Q: A phenylalanine flanked by two aspartates stands out in a loop of the target, a haloacid dehalogenase from Pseudomonadota. What does a nanobody need to bind this protein?

Target: MLDIYYADFDTTVIPSDPGCLELAGSIDLDAHRSLAALFDKARQAGADLRYFDDTLLEPEQVVILLNILMTNEYVLEGNEHALAAFNSMRDLLERAAKRGVGLVAFAD

Starting nanobody: DVQLVESGGGLVQAGGSLRLSCAASGFTGSTILEYWGRQAPGKGREWVSGIRGVGGKTAYASSVKGRFTISRDNAKNTLYLQMNNLKPEDTALYYCAKTTAEYIGSPSYLYLPYWGQGTQVTVSS

The two are predicted to dock like this:
């Protein structure tokens, strides 16, 4: 399970643990794998959200990932599992984008 | 239609000061976040400073805190970066960025990132 927390825009290093951070959501391995093509495009665009590593997305990287998802939804057409993962991930990213914050993800 | 244009860069000696401006035009959506980033030759992009659209909270990268000040003039739709006590390592292409929320029909918003072309800052030792 990858647990994802809101990180205010002045967060520039990954903290050692989530501490008092507000939980934004979680994604399991199957859901993350179902979106691999979109995560690969986002990584190439500078917004890398890995499943097996702790990651920090700055506010602009959150928006980059969100835009990749929204412009490439057609790739998932007919795949109900991938679309469910997509919707969950999009909702999480939209909430962060609306707040103007980043995200920090902790593996395990 | 929408545009971000940076200005105020140039050549300055170490210890000197510059004020960068970012003029915004053509935007109709709400501003969520505005920030300055920079890219040194052969290096990746580095976040420098940001200001939240609502509430005006500011933040700075540790490398510039105490030397740089971000501000915004809403009447002029202009974002500023005052840079004092400049160092050679501050040499970079400085760009401004803005994230907006555009209403596209109840209840939906579209979140859009925008970047300017950048203005060069060169700090000689």
């Amino acid at each position: 399970m990858l647990d994802i927390y809101y990180a205010d825009f002045d967060t520039t290093v990954i903290p050692s643990d989530p501490g008092c951070l507000e939980l934004a959501g979680s994604i399991d391995l199957d859901a993350h794998r179902s979106l691999a093509a979109l995560f690969d495009k986002a990584r190439q665009a500078g917004a890398d959200l890995r499943y097996f590593d702790d990651t920090l997305l700055e506010p602009e990287q959150v928006v980059i990932l969100l835009n990749i998802l929204m412009t490439n939804e057609y790739v998932l057409e007919g795949n109900e599992h991938a679309l469910a993962a997509f919707n969950s991930m999009r909702d999480l990213l939209e909430r962060a984008a609306k707040r103007g914050v980043g995200l920090v993800a902790f593996a395990d | 239609d929408v545009q971000l244009v940076e200005s105020g860069g140039g050549l300055v000696q170490a210890g000197g000061s510059l004020r960068l401006s970012c003029a915004a035009s053509g935007f109709t959506g709400s501003t969520i976040l505005e920030y300055w980033g920079r890219q040194a030759p052969g290096k990746g992009r580095e976040w420098v400073s940001g200001i939240r659209g609502v509430g005006g909270k500011t933040a700075y990268a540790s490398s510039v805190k105490g030397r740089f000040t971000i501000s915004r003039d809403n009447a002029k739709n202009t974002l500023y970066l005052q840079m004092n006590n400049l160092k050679p390592e501050d040499t970079a292409l400085y760009y401004c960025a803005k994230t907006t929320a555009e209403y596209i029909g109840s209840p939906s918003y579209l979140y859009l990132p925008y970047w300017g072309q950048g203005t060069q800052v060169t700090v000689s030792s």

A: Every structure and binding effect described here is computed rather than measured. Numbering runs sequentially along each chain, not by an antibody scheme. The starting design has no reliable predicted pose, so its contacts are unknown.

Q: With A59H, in the binder's CDR2 loop, does it become less sticky toward the target?

A: Yes, it is predicted to be less sticky. The pose remains uncertain, leaving the reason open.

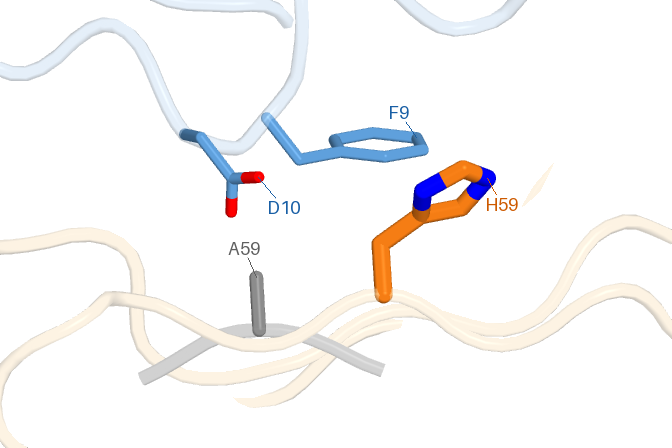
A59H near target F9 and D10, with the old side chain gray, the new one orange and target residues blue. Each close-up shows one of several predicted models, with close polar atoms joined by dashes; some don't hold up in repeat predictions, and the text doesn't count them.

Q: My colleague thinks G50A, also in CDR2, binds more poorly than the starting design. Is that true?

A: The prediction agrees with your colleague. There are no dependable contacts to explain why.

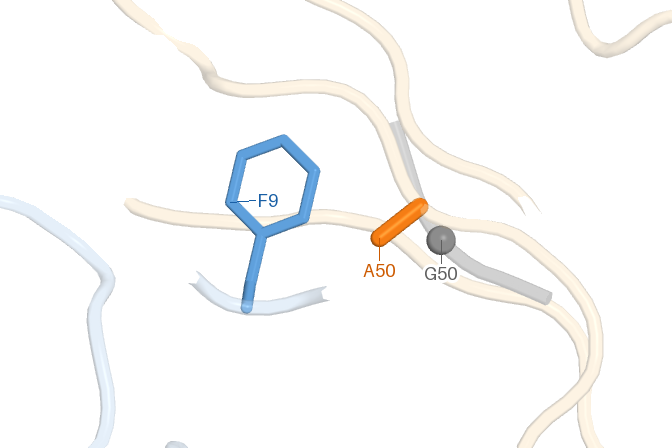
G50A beside target F9.

Q: Tell me whether arginine there, G50R, affects binding.

A: It seems to: predicted binding weakens, again without a settled pose. Both replacements hurt, so perhaps this position has little room for a side chain.

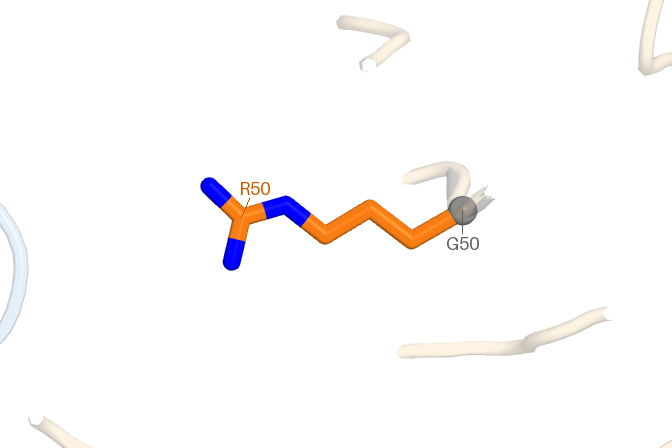
G50R, with the old binder laid onto the new pose and no target residue close enough to draw.

Q: Does T58I, in CDR2, make the association less stable?

A: No, computed stability is about the same. The pose is still unresolved, and the starting design stays.

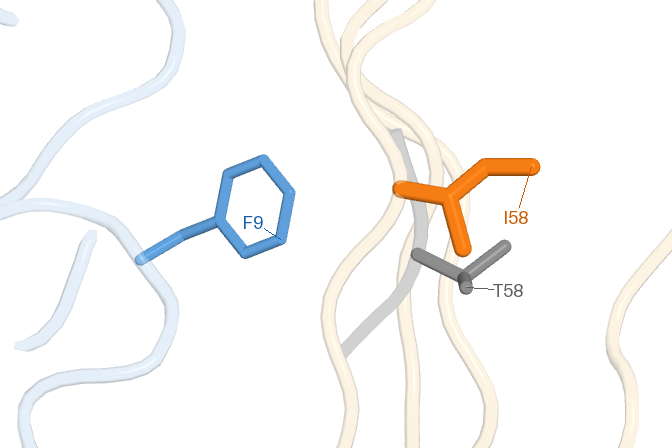
T58I beside target F9.

Q: Explain briefly how E102L+L112S+P113V, in CDR3, changes binding.

A: It erodes predicted binding. With simultaneous mutations and no trustworthy pose, none can be singled out.

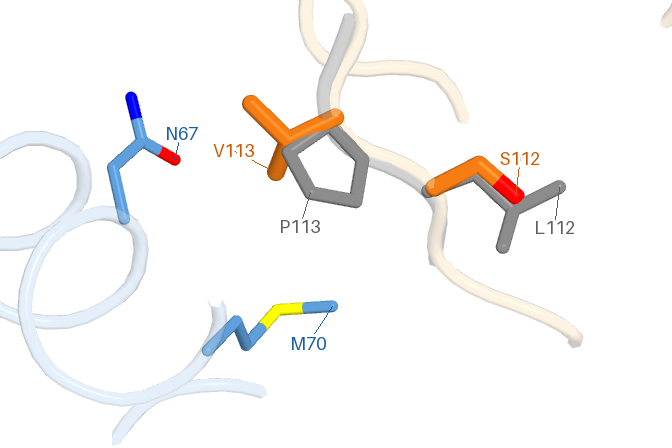
P113V and L112S near target N67 and M70, with the old binder laid onto the new pose.

Q: Can K57G, in CDR2, be regarded as beneficial?

A: No, it is predicted to be detrimental. Losing a positive charge could matter against this acidic target, but no reliable pose supports that guess.

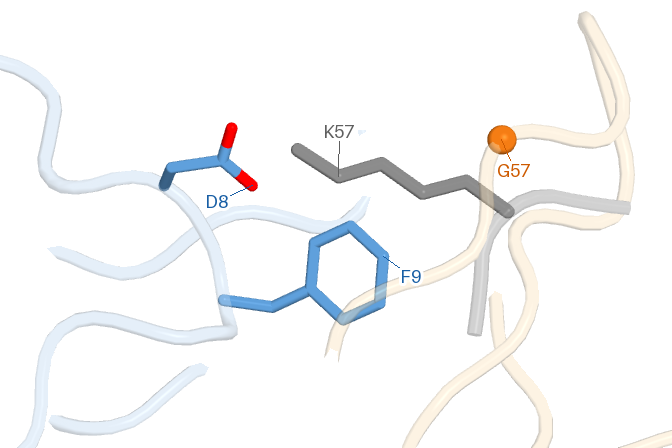
K57G near target D8 and F9.

Q: With T99I, in CDR3, does the binder become less sticky?

A: No, it is predicted to become far stickier, and this mutant is now the best design so far. A well-defined pose appears, with I99 against target P59, E60 and V63. Replacing threonine's hydroxyl with more hydrocarbon probably suits the proline and valine of this helix.

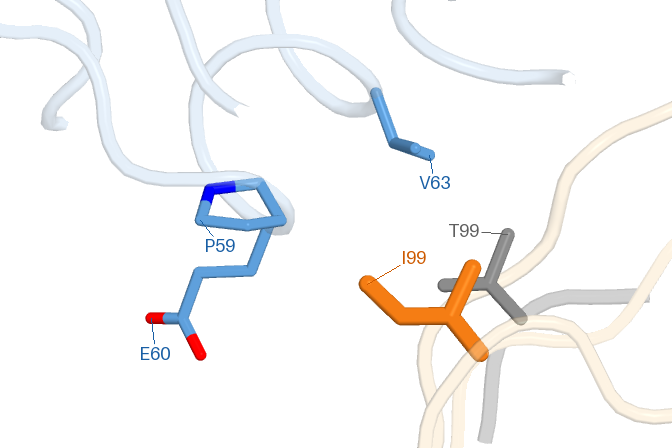
T99I with target P59, E60 and V63.

Q: In that design, CDR3's Y111 rests on target V63, A97 and K98, and its backbone hydrogen-bonds to N67. Does Y111F bind more poorly, as my colleague suspects?

A: No, predicted binding is comparable, so it is not kept. F111 retains those contacts and adds target L66, while binder Y109 meets target K98. The hydroxyl appears dispensable.

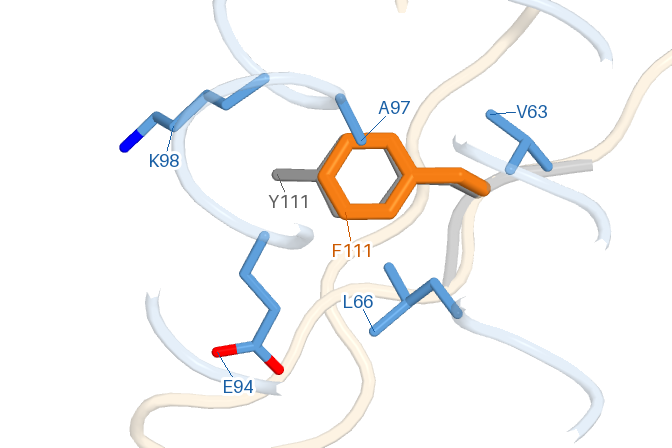
Y111F among target V63, L66, E94, A97 and K98.

Q: Binder A59 sits against target F9 and D10. Tell me whether A59L affects binding.

A: It seems to: predicted binding weakens sharply. L59 keeps only F9. Binder K65 gains a salt bridge to target D10, but binder W47 loses its packing against D10, and R52 and K57 lose theirs against F9. Extra bulk probably pushes the target loop away, which would also fit the histidine result.

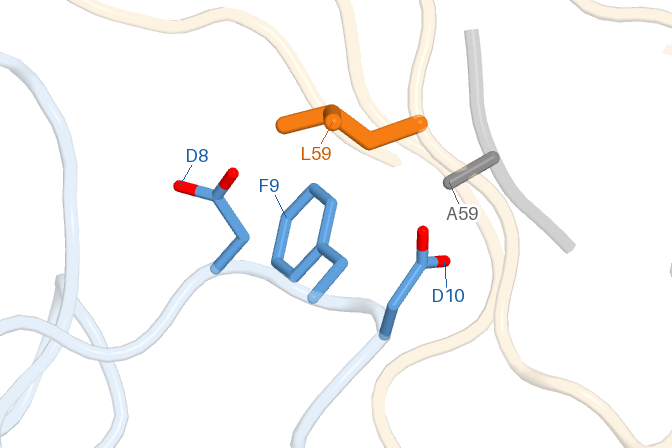
A59L with target D8, F9 and D10.

Q: I32, in CDR1, grazes target A97 through G100, while binder G50 and T58 skim target F9. Does I32V+G50I+T58R make the association less stable?

A: Yes, much less stable in the prediction, and the defined pose is lost. G50I is a suspect, given the earlier replacements there, but its effect is not isolated.

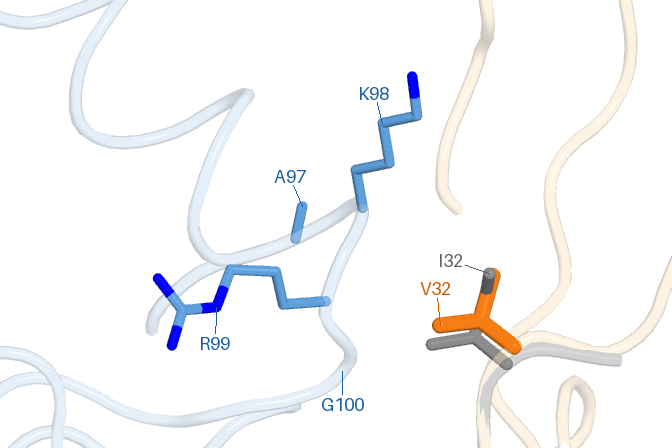
I32V near target A97, K98, R99 and G100.

Q: CDR3's P113 leans on target V63. How does P113D change binding?

A: It severely erodes predicted binding, leaving no dependable pose. A carboxylate is probably unwelcome beside the target's nonpolar V63 and acidic E60.

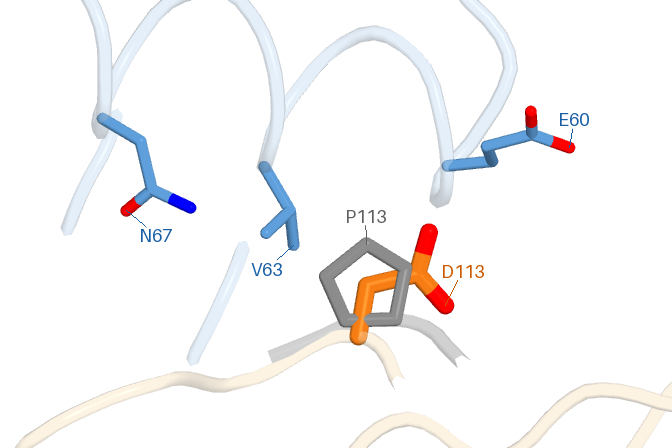
P113D with target E60, V63 and N67.

Q: In CDR1, L33 contacts target F9 and P59, and Y35 hydrogen-bonds to target E60. CDR3's L112 brushes target V63 and N67. Is L33K+Y35F+L112I beneficial?

A: No, it is predicted to be highly detrimental, and the pose becomes uncertain. L33K brings charge to a hydrophobic contact, and Y35F removes a hydrogen-bonding hydroxyl. Either could matter, though the three mutations cannot be separated.

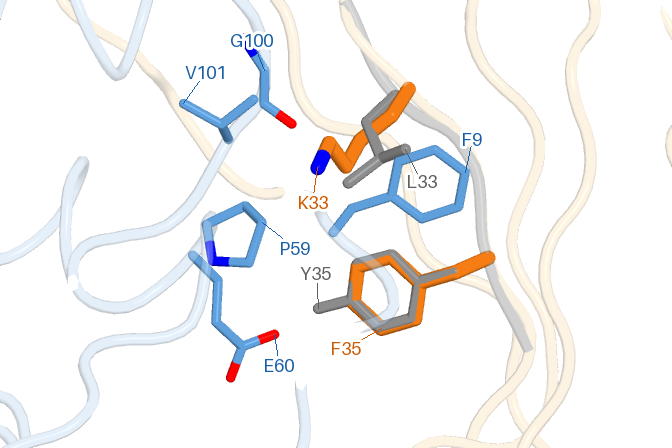
L33K and Y35F near target F9, P59, E60, G100 and V101, with the mutant laid onto the earlier design's pose.

Q: Binder I99 lies against target P59, E60 and V63. With I99Y, does the binder become less sticky?

A: Yes, far less sticky by prediction, with no settled pose. Tyrosine may be too large for a spot that isoleucine fills and the smaller, polar threonine serves poorly.

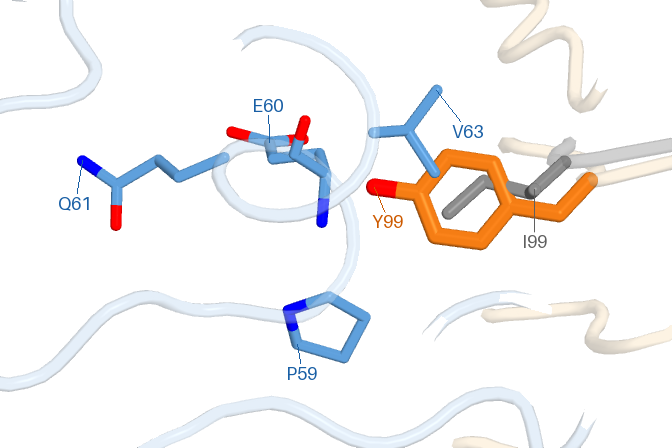
I99Y with target P59, E60, Q61 and V63.

Q: Returning to binder P113, against target V63, is it true that P113V binds more poorly than the best design so far?

A: No, it is predicted to bind more strongly, and it is carried forward with T99I. V113 contacts both target E60 and V63, although binder I99 gives up V63. A small, branched hydrophobic side chain seems to fit this helix. The earlier losing combination containing P113V had other mutations and lacked I99.

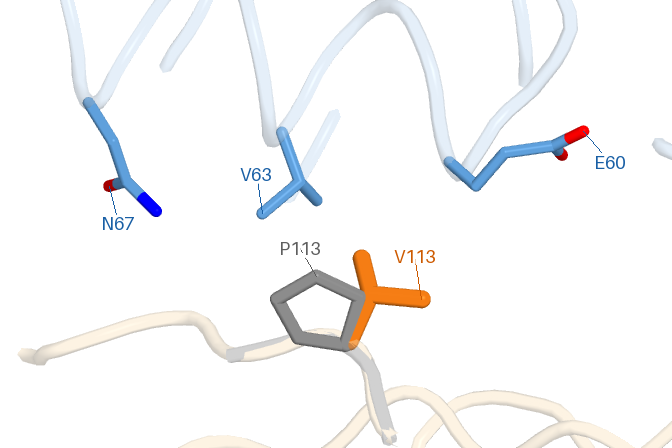
P113V with target E60, V63 and N67.

Q: Binder T58 and L112 lightly touch target F9 and V63, respectively. Binder Y111 still contacts target V63, N67, A97 and K98. Tell me whether T58I+Y111F+L112S affects binding.

A: It seems to: predicted binding improves, making this the best design so far. I58 has no lasting contact, S112 only grazes V63, and F111 adds target L66 to the tyrosine's contacts. Binder K57 gains a salt bridge to target D10, and binder Y109 settles against target K98. These additions may explain the gain, but no single mutation earns the credit: T58I and Y111F each change little in earlier designs, and L112S has no separate result.

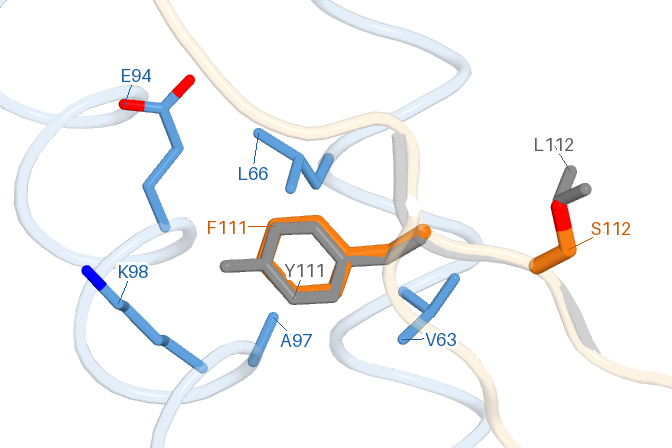
Y111F and L112S with target V63, L66, E94, A97 and K98.

Q: CDR2's I51 just reaches target F9. In CDR3, S108 has no consistent contact, and V113 rests on target E60 and V63. Does I51N+S108T+V113W make the association less stable?

A: Yes, modelled stability drops greatly, and no reliable pose remains. Tryptophan may overcrowd the helix contact, or asparagine may unsettle CDR2, but the cause is unresolved.

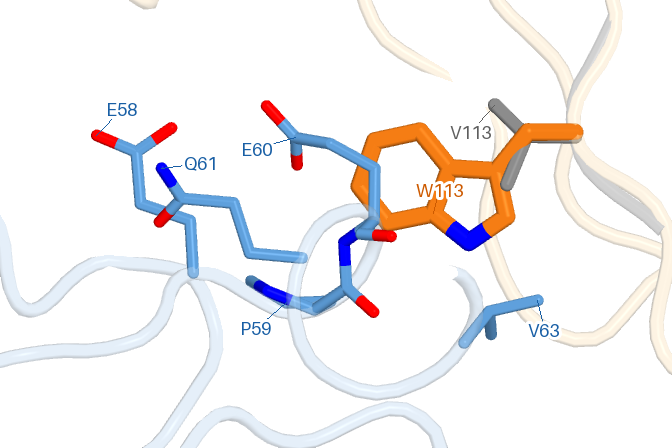
V113W near target E58, P59, E60, Q61 and V63, with the mutant laid onto the earlier design's pose.

Q: Can S108T alone, at that position without a consistent contact, be regarded as beneficial?

A: No, it is predicted to be inconsequential and is not kept. T108 also finds no steady partner, which points to I51N, V113W or both for the preceding loss.

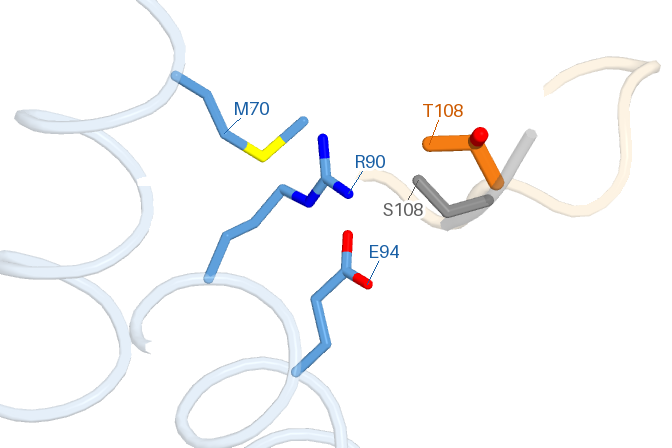
S108T with target M70, R90 and E94.

Q: Which design is best overall?

A: The one carrying T58I+T99I+Y111F+L112S+P113V. It has a confidently modelled interface and is predicted to bind far better than the start.

Final nanobody: DVQLVESGGGLVQAGGSLRLSCAASGFTGSTILEYWGRQAPGKGREWVSGIRGVGGKIAYASSVKGRFTISRDNAKNTLYLQMNNLKPEDTALYYCAKITAEYIGSPSYLFSVYWGQGTQVTVSS

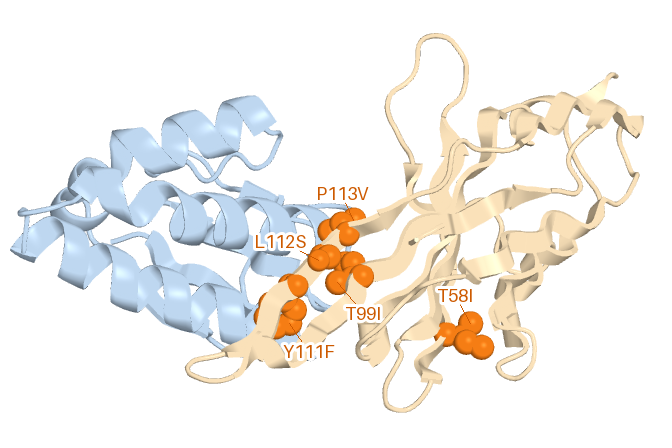
The final complex, with the target pale blue, the binder pale orange and side chains that differ from the start as orange spheres.

Q: So what does this target want from a binder?

A: On the target's helices, the predictions favor branched hydrophobic side chains from CDR3: I99 against P59 and E60, and V113 against E60 and V63. An aromatic ring at binder position 111 covers target V63, A97 and K98, with phenylalanine also reaching L66, while its backbone hydrogen-bonds to N67. Binder Y109 adds packing against target K98, and binder Y35 supplies a hydrogen bond to target E60.

Around the target's F9 loop, they favor nonpolar packing bordered by positive charge. Binder L33, W47 and the small A59 gather around F9, while binder R52 pairs with target D8, and binder K57 with D8 and D10.

The predictions argue against enlarging binder G50 or A59, removing the K57 side chain, or placing tyrosine at 99 or aspartate at 113. Charge at 33, loss of the Y35 hydroxyl, asparagine at 51 and tryptophan at 113 also look risky, though that evidence comes only from combined mutations.